Client: The target is an archaeal thioredoxin family protein: MTKPKVTVFTMPQCPKCPAAKELVKQVGESLDIDIEEVDIKEDMVKGLQFGVASTPSVAVNEKLISRGEVPDREELIAQIKRAIG

The starting antibody Fv, with each chain numbered sequentially, is: VH: EVQLVESGGGLVKPGGSLKLSCAASGFNFSESAMSWVRQSPEKRLEWVATIWQSFNLEYYPDSVKGRFTISRDNAKNTLYLQMSSLRSDDTAIYYCTRLEPLLGGLTYWGQGTILTVSS VL: DIVVTQSPKFMSTSAGDRVSITCKARQDVGNNVNWYQQKPGQSPKLLIYRAKKRDTGVPDRFTGSGSGTDFTLTISSVQSEDVADYFCQQLGKTLVTFGAGTKLELK

Co-folded model of the target and the binder:
């Protein structure tokens, strides 16, 4: 119904965060999404509101689909497609 | 049942140091953000530190930055507050709190431990 | 950084009355305001989060309202167990700030 927003939560000194950011970028090249990157060191409140406990974390709209790991590509795509309708 | 039990408070002279401890049980401590909040004798509440699950994400207000260090030992389910360069206006009850991520609120509070800084 | 002004400082009322406590932020904070109750001799307890949502077990007589800069906690029909100090809390991106508190007494 609306364009999904995919948010990648990061922090300084996060070895897996570059891979999570790259995966989301690659998926966004083939699916129509808005991408946001949030550094939880600089935005504690947004991390808390999404329930982020570790990084990287990835959300589709307001739902975390990956916590502390680079998400599975096929699962990320499926969640984005579910959010489109 | 969630329990938070603070200890280590006492009487300290200005310029001194003290380390507070908080024993946590009844929840997944290693996956929780934790905070210290103090209450002055005038009943003013002041947040003094937050630590994320990752120990390199620590947040402090200017009033204690550089003097207080929050830390955690996930193997022992224990939160700490190392305080140095103590001043009389650090006198307060110090509460250990769990920060509930989805609520953005401090949902569990210990009973507190008292720090008095006096000459 | 973020200053929040809470009023009134003291309130004396009768059981059954409706009372309101206000918090004013210096800048727009969306719904990032929480309210706490502290009964005599006890630790603070969360009442309201995200400006309007009651925490589990909080009676319906406690209502939060407002957004942006002006926030209100309302107690509709005060009961004797509501004698307490009340605090608002504002969440900034990296800072947490409490209001100065409101003491509620019964006549």
């Amino acid at each position: 119904m609306t364009k999904p927003k995919v948010t990648v939560f990061t922090m300084p000194q996060c070895p897996k965060c570059p891979a999570a950011k790259e995966l989301v970028k690659q998926v966004g090249e083939s699916l129509d999404i808005d991408i946001e990157e949030v550094d939880i060191k600089e935005d504690m409140v947004k991390g808390l509101q999404f329930g982020v406990a570790s990084t990287p974390s990835v959300a589709v709209n307001e739902k975390l689909i990956s916590r502390g790991e680079v998400p599975d590509r096929e699962e990320l795509i499926a969640q984005i497609k579910r959010a489109i309708g | 049942e969630v329990q938070l039990v603070e200890s280590g408070g006492g009487l300290v002279k200005p310029g001194g140091s003290l380390k507070l401890s908080c024993a946590a049980s009844g929840f997944n401590f290693s996956e929780s953000a934790m905070s210290w909040v103090r209450q002055s004798p005038e009943k003013r509440l002041e947040w003094v530190a937050t630590i994320w699950q990752s120990f390199n994400l620590e947040y402090y207000p200017d009033s204690v930055k550089g003097r207080f260090t929050i830390s955690r030992d996930n193997a022992k389910n224990t939160l700490y507050l190392q305080m140095s360069s103590l001043r009389s206006d650090d006198t307060a009850i110090y509460y250990c709190t769990r920060l509930e991520p989805l609520l953005g609120g401090l949902t569990y509070w210990g009973q507190g431990t008292i720090l008095t800084v006096s000459s | 950084d973020i200053v929040v002004t809470q009023s009134p400082k003291f309130m004396s009322t009768s059981a059954g009355d409706r009372v309101s406590i206000t918090c004013k932020a210096r800048q727009d904070v969306g719904n990032n305001v929480n309210w706490y109750q502290q009964k005599p001799g006890q630790s603070p307890k969360l009442l309201i989060y995200r400006a309007k949502k009651r925490d589990t077990g909080v009676p319906d007589r406690f209502t939060g309202s407002g957004s942006g800069t002006d926030f209100t906690l309302t107690i509709s029909s005060v009961q004797s167990e509501d004698v307490a100090d009340y605090f608002c809390q504002q969440l900034g991106k990296t800072l947490v700030t409490f209001g100065a508190g409101t003491k509620l007494e019964l006549k």

Consultant: All structures and binding outcomes here are computed predictions, and none has been measured.

Client: The first step makes H:T50->S, H:Q53->D and H:N56->D, where H: and L: mark the heavy and light chains and target residues go unprefixed. H:T50 rests on M44, H:Q53 on A53, and H:N56 grazes M11 and Q13. True or false: variant and start bind about equally?

Consultant: False; the variant is predicted to bind worse, so the start remains the incumbent. No reliable pose emerges, leaving the cause unclear.

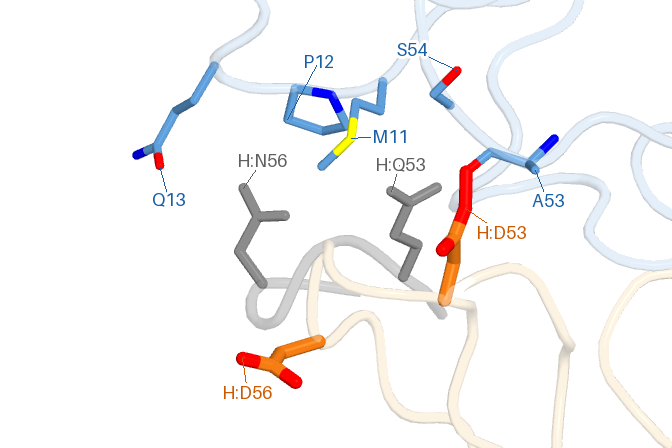
H:Q53->D and H:N56->D beside M11, P12, Q13, A53 and S54, with old side chains gray, new ones orange and target residues blue. Throughout, dashed lines are the polar contacts of just the one model drawn; the discussion ignores those that don't recur across predictions.

Client: H:S54 sits against M11. Does the Fv bind better with H:S54->A and H:N56->D?

Consultant: No, about the same in the prediction, and neither edit is kept. Neither new residue holds a contact, suggesting the old ones contribute little.

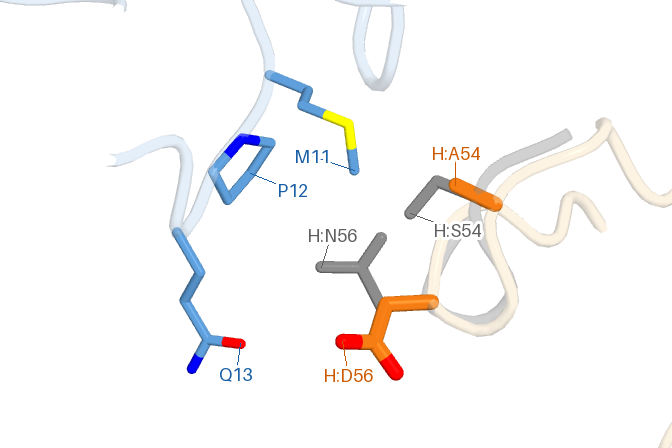
H:N56->D and H:S54->A near M11, P12 and Q13.

Client: In CDR-L3, L:G92 brushes M44 and V45. Up, down or flat: how does L:G92->S affect binding?

Consultant: Up, as modelled, making this the incumbent. The serine only skims V45, but over in CDR-H3, H:L102 gains a backbone hydrogen bond with L48 and packing against F50. Replacing flexible glycine may steady the loop and shift how the Fv sits.

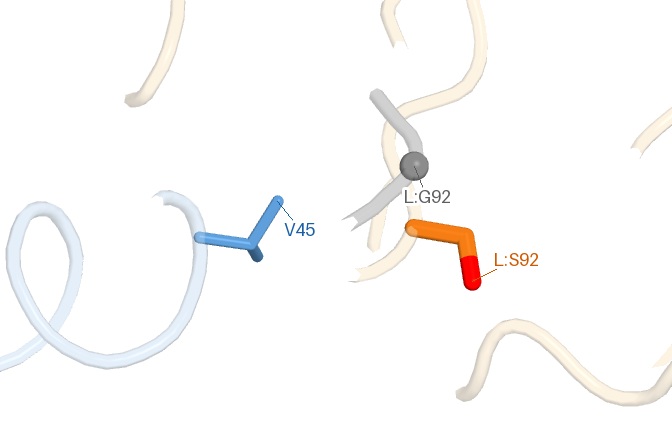
L:G92->S beside V45.

Client: H:L102 now bonds to L48 and lies against F50 and G51. If built, would H:L102->Y beat the incumbent?

Consultant: Probably not; they are predicted to be even, so leucine stays. Tyrosine keeps the backbone bond, which needs no particular side chain. It loses the packing, while H:W52 picks up V52, perhaps compensating.

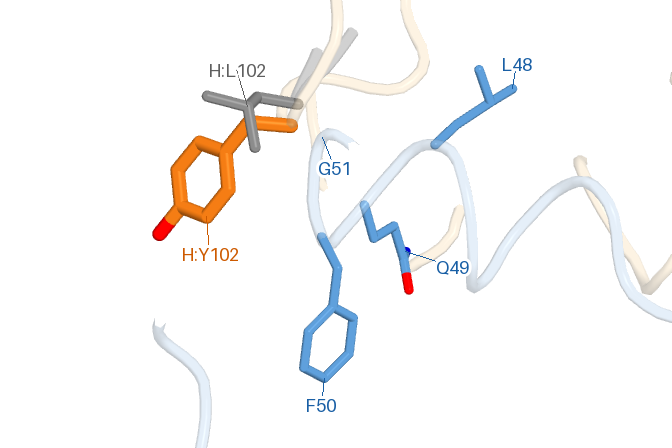
H:L102->Y with L48, Q49, F50 and G51.

Client: Next come H:P101->F, H:L102->Y and L:T94->S. The proline just reaches L48 and G51, and the threonine leans on E42. Harmful or helpful?

Consultant: Helpful, the prediction says, and all three carry forward. H:F101 covers L48, G51, V52 and A53, H:Y102 matches leucine's contacts, and L:S94 hydrogen-bonds to the backbone of K41, E42 and M44, though H:W52 leaves G47. The phenyl ring plausibly buries a nonpolar patch while the smaller serine brings its hydroxyl closer, but their shares cannot be separated.

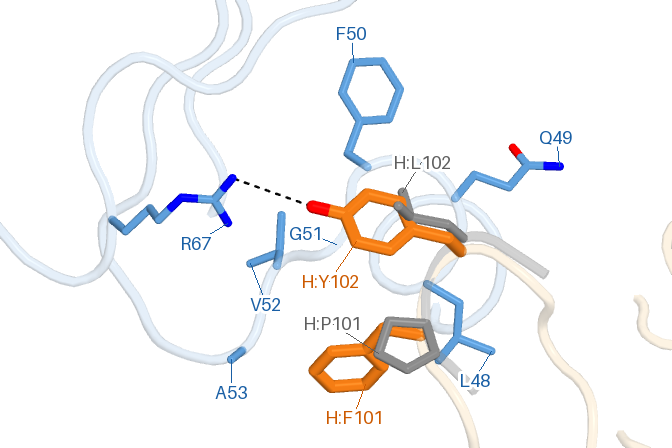
H:L102->Y and H:P101->F with the stretch from L48 to A53, and R67.

Client: H:E58 bonds through its backbone to K41, while H:Y59 bonds to the I40 backbone and presses on K41 and M44. What follows from H:E58->Q and H:Y59->L, plus L:S94->A at the serine just discussed?

Consultant: Predicted binding becomes far weaker, and the incumbent stands. There is no trustworthy pose, but losing two hydroxyls that can bond to the target's backbone is a plausible cause.

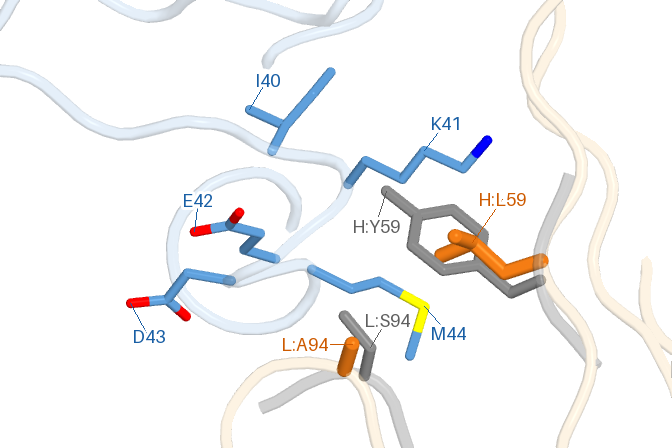
L:S94->A and H:Y59->L along I40, K41, E42, D43 and M44.

Client: In CDR-H2, H:Q53 now only grazes A53, and H:L57 nestles against M11, I40 and K41. I claim H:Q53->W with H:L57->I binds about like the incumbent. True or false?

Consultant: False; computed binding is worse, so both are dropped. Tryptophan packs against A53 and isoleucine keeps leucine's partners, so the contacts don't explain the loss.

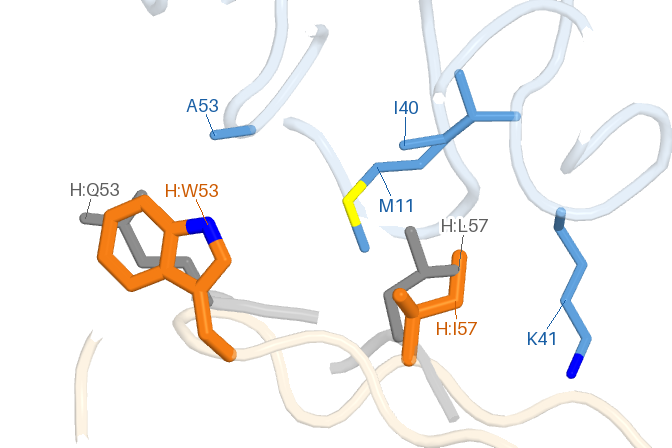
H:L57->I and H:Q53->W near M11, I40, K41 and A53.

Client: H:Y102 engages L48, F50 and G51, and L:L91 brushes V45 and L48. Is binding better with H:Y102->S and L:L91->Q?

Consultant: No, it is predicted to be worse, and the incumbent holds. L:Q91 settles against V45, but H:S102 has no lasting contact, H:F101 loses V52, and L:S94 loses its bond to M44. Trading two largely nonpolar side chains for polar ones may loosen both loops.

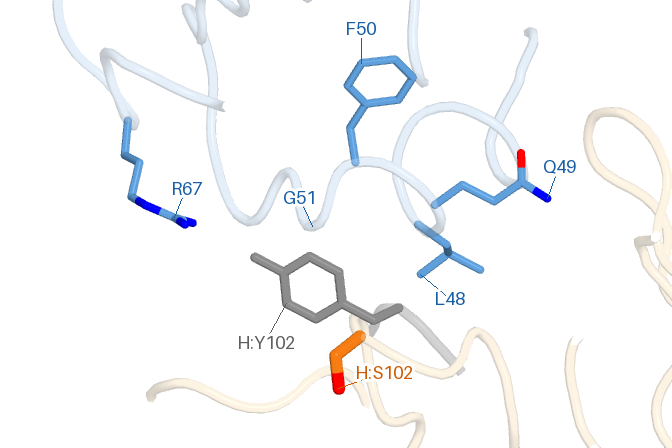
H:Y102->S with L48, Q49, F50, G51 and R67.

Client: H:G104 skims L48, while L:G30 in CDR-L1 has no stable contact. Up, down or flat for H:G104->V with L:G30->E?

Consultant: Up, by prediction, and both join the incumbent. H:V104 packs against L48 and Q49, and H:W52 regains G47, although H:F101 slips off V52 and A53. Valine probably fills space beside the target's helix. L:E30 makes no steady contact, but an indirect contribution remains possible.

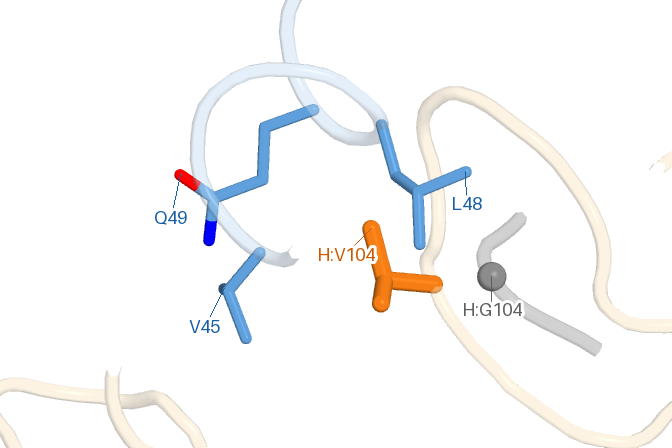
H:G104->V beside V45, L48 and Q49.

Client: H:W52 touches I40, M44, G47 and L48 and bonds to the V52 backbone. H:Y102 keeps its partners, and L:R50 grazes Q49. Would a variant with H:W52->F, H:Y102->S and L:R50->P beat the incumbent?

Consultant: Probably not; it is expected to fall far short and is discarded. H:F52 reaches only M44 and L48, H:S102 keeps only the backbone bond, and L:P50 holds nothing. Phenylalanine lacks tryptophan's breadth and ring NH, which may matter, as may the lost tyrosine ring or a proline distorting CDR-L2.

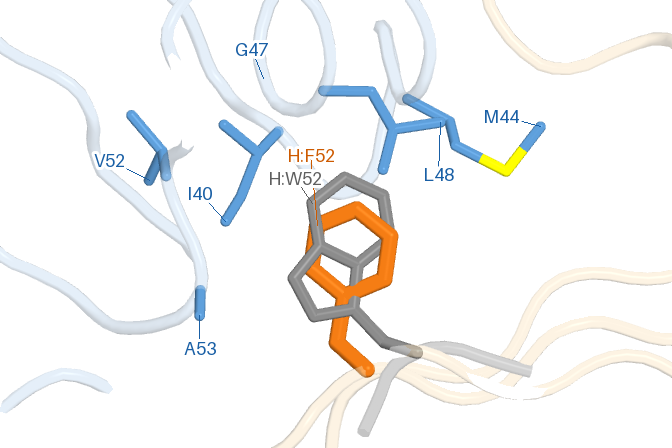
H:W52->F among I40, M44, G47, L48, V52 and A53.

Client: H:A33 in CDR-H1 lightly touches L48, as L:R50 does Q49. Is H:A33->V with L:R50->Q harmful or helpful?

Consultant: Helpful to modelled binding, apparently, giving a new incumbent. H:V33 packs against L48, H:W52 gains A53, and H:F101 recovers V52 and A53, while L:Q50 has no firm contact. Valine's extra methyl groups may tighten the cluster around L48, though neither edit is tested alone.

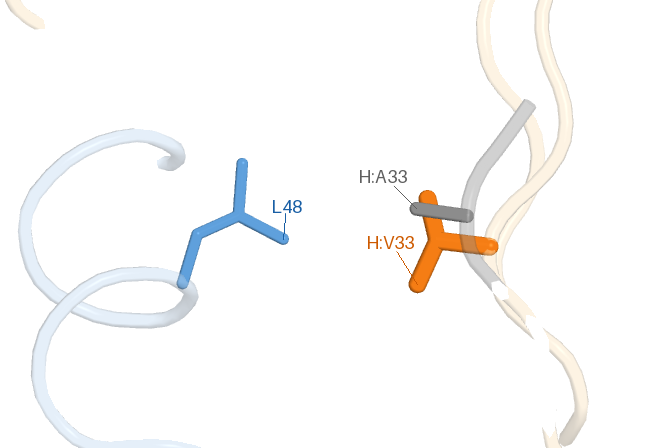
H:A33->V next to L48.

Client: H:F55 lies on the target's M11 and S54, H:Y102 still meets L48, F50 and G51, and L:V96 brushes M44. What consequence do H:F55->Y, H:Y102->W and L:V96->A have?

Consultant: Computed binding becomes weaker, so none is kept. H:W102 retains tyrosine's contacts and adds Q49, but H:Y55 and L:A96 disengage. The added hydroxyl may fit poorly beside M11, and alanine may be too short to reach M44.

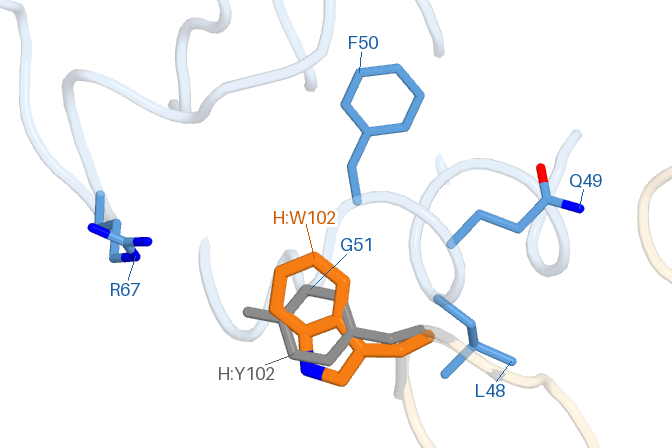
H:Y102->W with L48, Q49, F50, G51 and R67.

Client: H:T50 rests on M44, and the H:E58 backbone bonds to K41. True or false: H:T50->Y with H:E58->S roughly equals the incumbent?

Consultant: False; it is predicted to bind far worse and is set aside. H:Y50 still meets M44, but H:S58 hardly reaches K41, H:Y59 loses its I40 bond and M44 packing, and H:W52 loses A53. The bulky ring probably crowds its neighbours out of place.

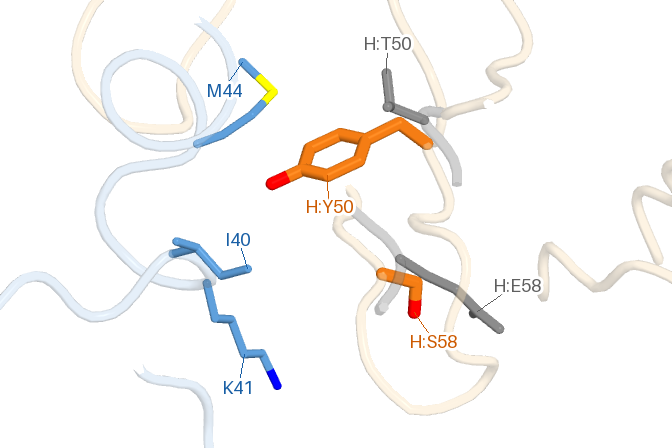
H:T50->Y and H:E58->S near I40, K41 and M44.

Client: L:L91 and L:S92 each skim V45. Do L:L91->R and L:S92->I improve binding?

Consultant: No, predicted binding is worse, and the incumbent stays. Both still only skim V45, while H:F55 loses the target's S54. A charge may be unwelcome in these nonpolar surroundings, but the contacts say little.

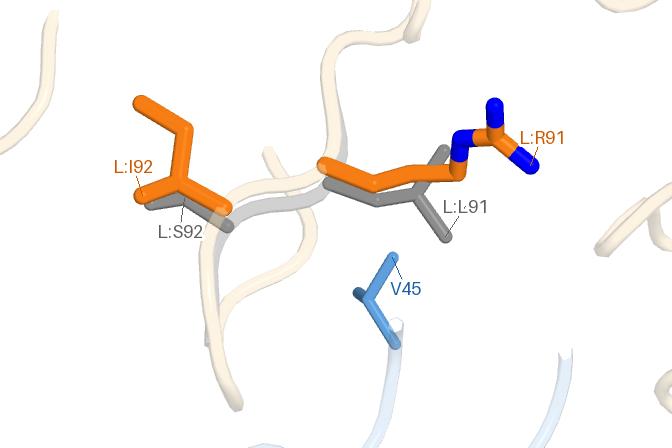
L:L91->R and L:S92->I beside V45.

Client: L:K93 packs against D43, forms a salt bridge with it, and makes backbone-to-backbone bonds with M44 and V45. Up, down or flat for L:K93->G?

Consultant: Flat, as computed, so lysine remains. Glycine gives up D43 but keeps the backbone bonds, suggesting that the salt bridge adds little.

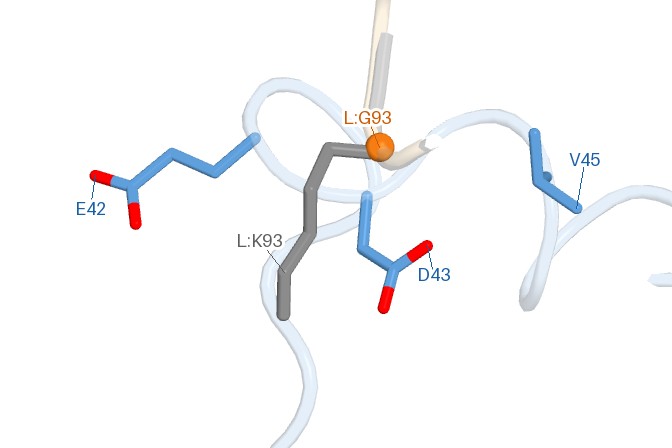
L:K93->G with E42, D43 and V45.

Client: Which design is best overall?

Consultant: The incumbent, carrying H:A33->V, H:P101->F, H:L102->Y, H:G104->V, L:G30->E, L:R50->Q, L:G92->S and L:T94->S. Its interface is confidently modelled, and it is predicted to bind far better than the start: VH: EVQLVESGGGLVKPGGSLKLSCAASGFNFSESVMSWVRQSPEKRLEWVATIWQSFNLEYYPDSVKGRFTISRDNAKNTLYLQMSSLRSDDTAIYYCTRLEFYLVGLTYWGQGTILTVSS VL: DIVVTQSPKFMSTSAGDRVSITCKARQDVENNVNWYQQKPGQSPKLLIYQAKKRDTGVPDRFTGSGSGTDFTLTISSVQSEDVADYFCQQLSKSLVTFGAGTKLELK

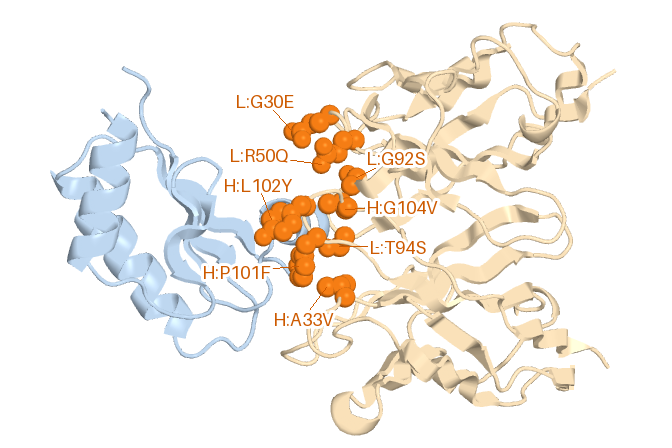
The final complex, with the target pale blue, the binder pale orange and side chains that differ from the start as orange spheres.

Client: What does this target want from a binder?

Consultant: The predictions favor nonpolar cover for the helix bearing M44 and L48. Around L48 that means compact valines at H:33 and H:104, alongside H:L99 and aromatic H:F101. Around M44 it means broad H:W52, H:Y59 and small H:T50. H:F55 and H:L57 cover M11, and leucine or tyrosine at H:102 covers F50 and G51.

They also favor hydrogen bonds to the target's backbone, from the hydroxyl-bearing H:Y59 and L:S94 and the main chain at H:102 and L:93, whereas the D43 salt bridge looks dispensable.

The warnings are tentative because they come from combined edits: avoid bulk at H:50, shrinking H:W52, serine at H:102, polar or charged replacements for L:L91, and stripping the hydroxyls from H:Y59 and L:S94.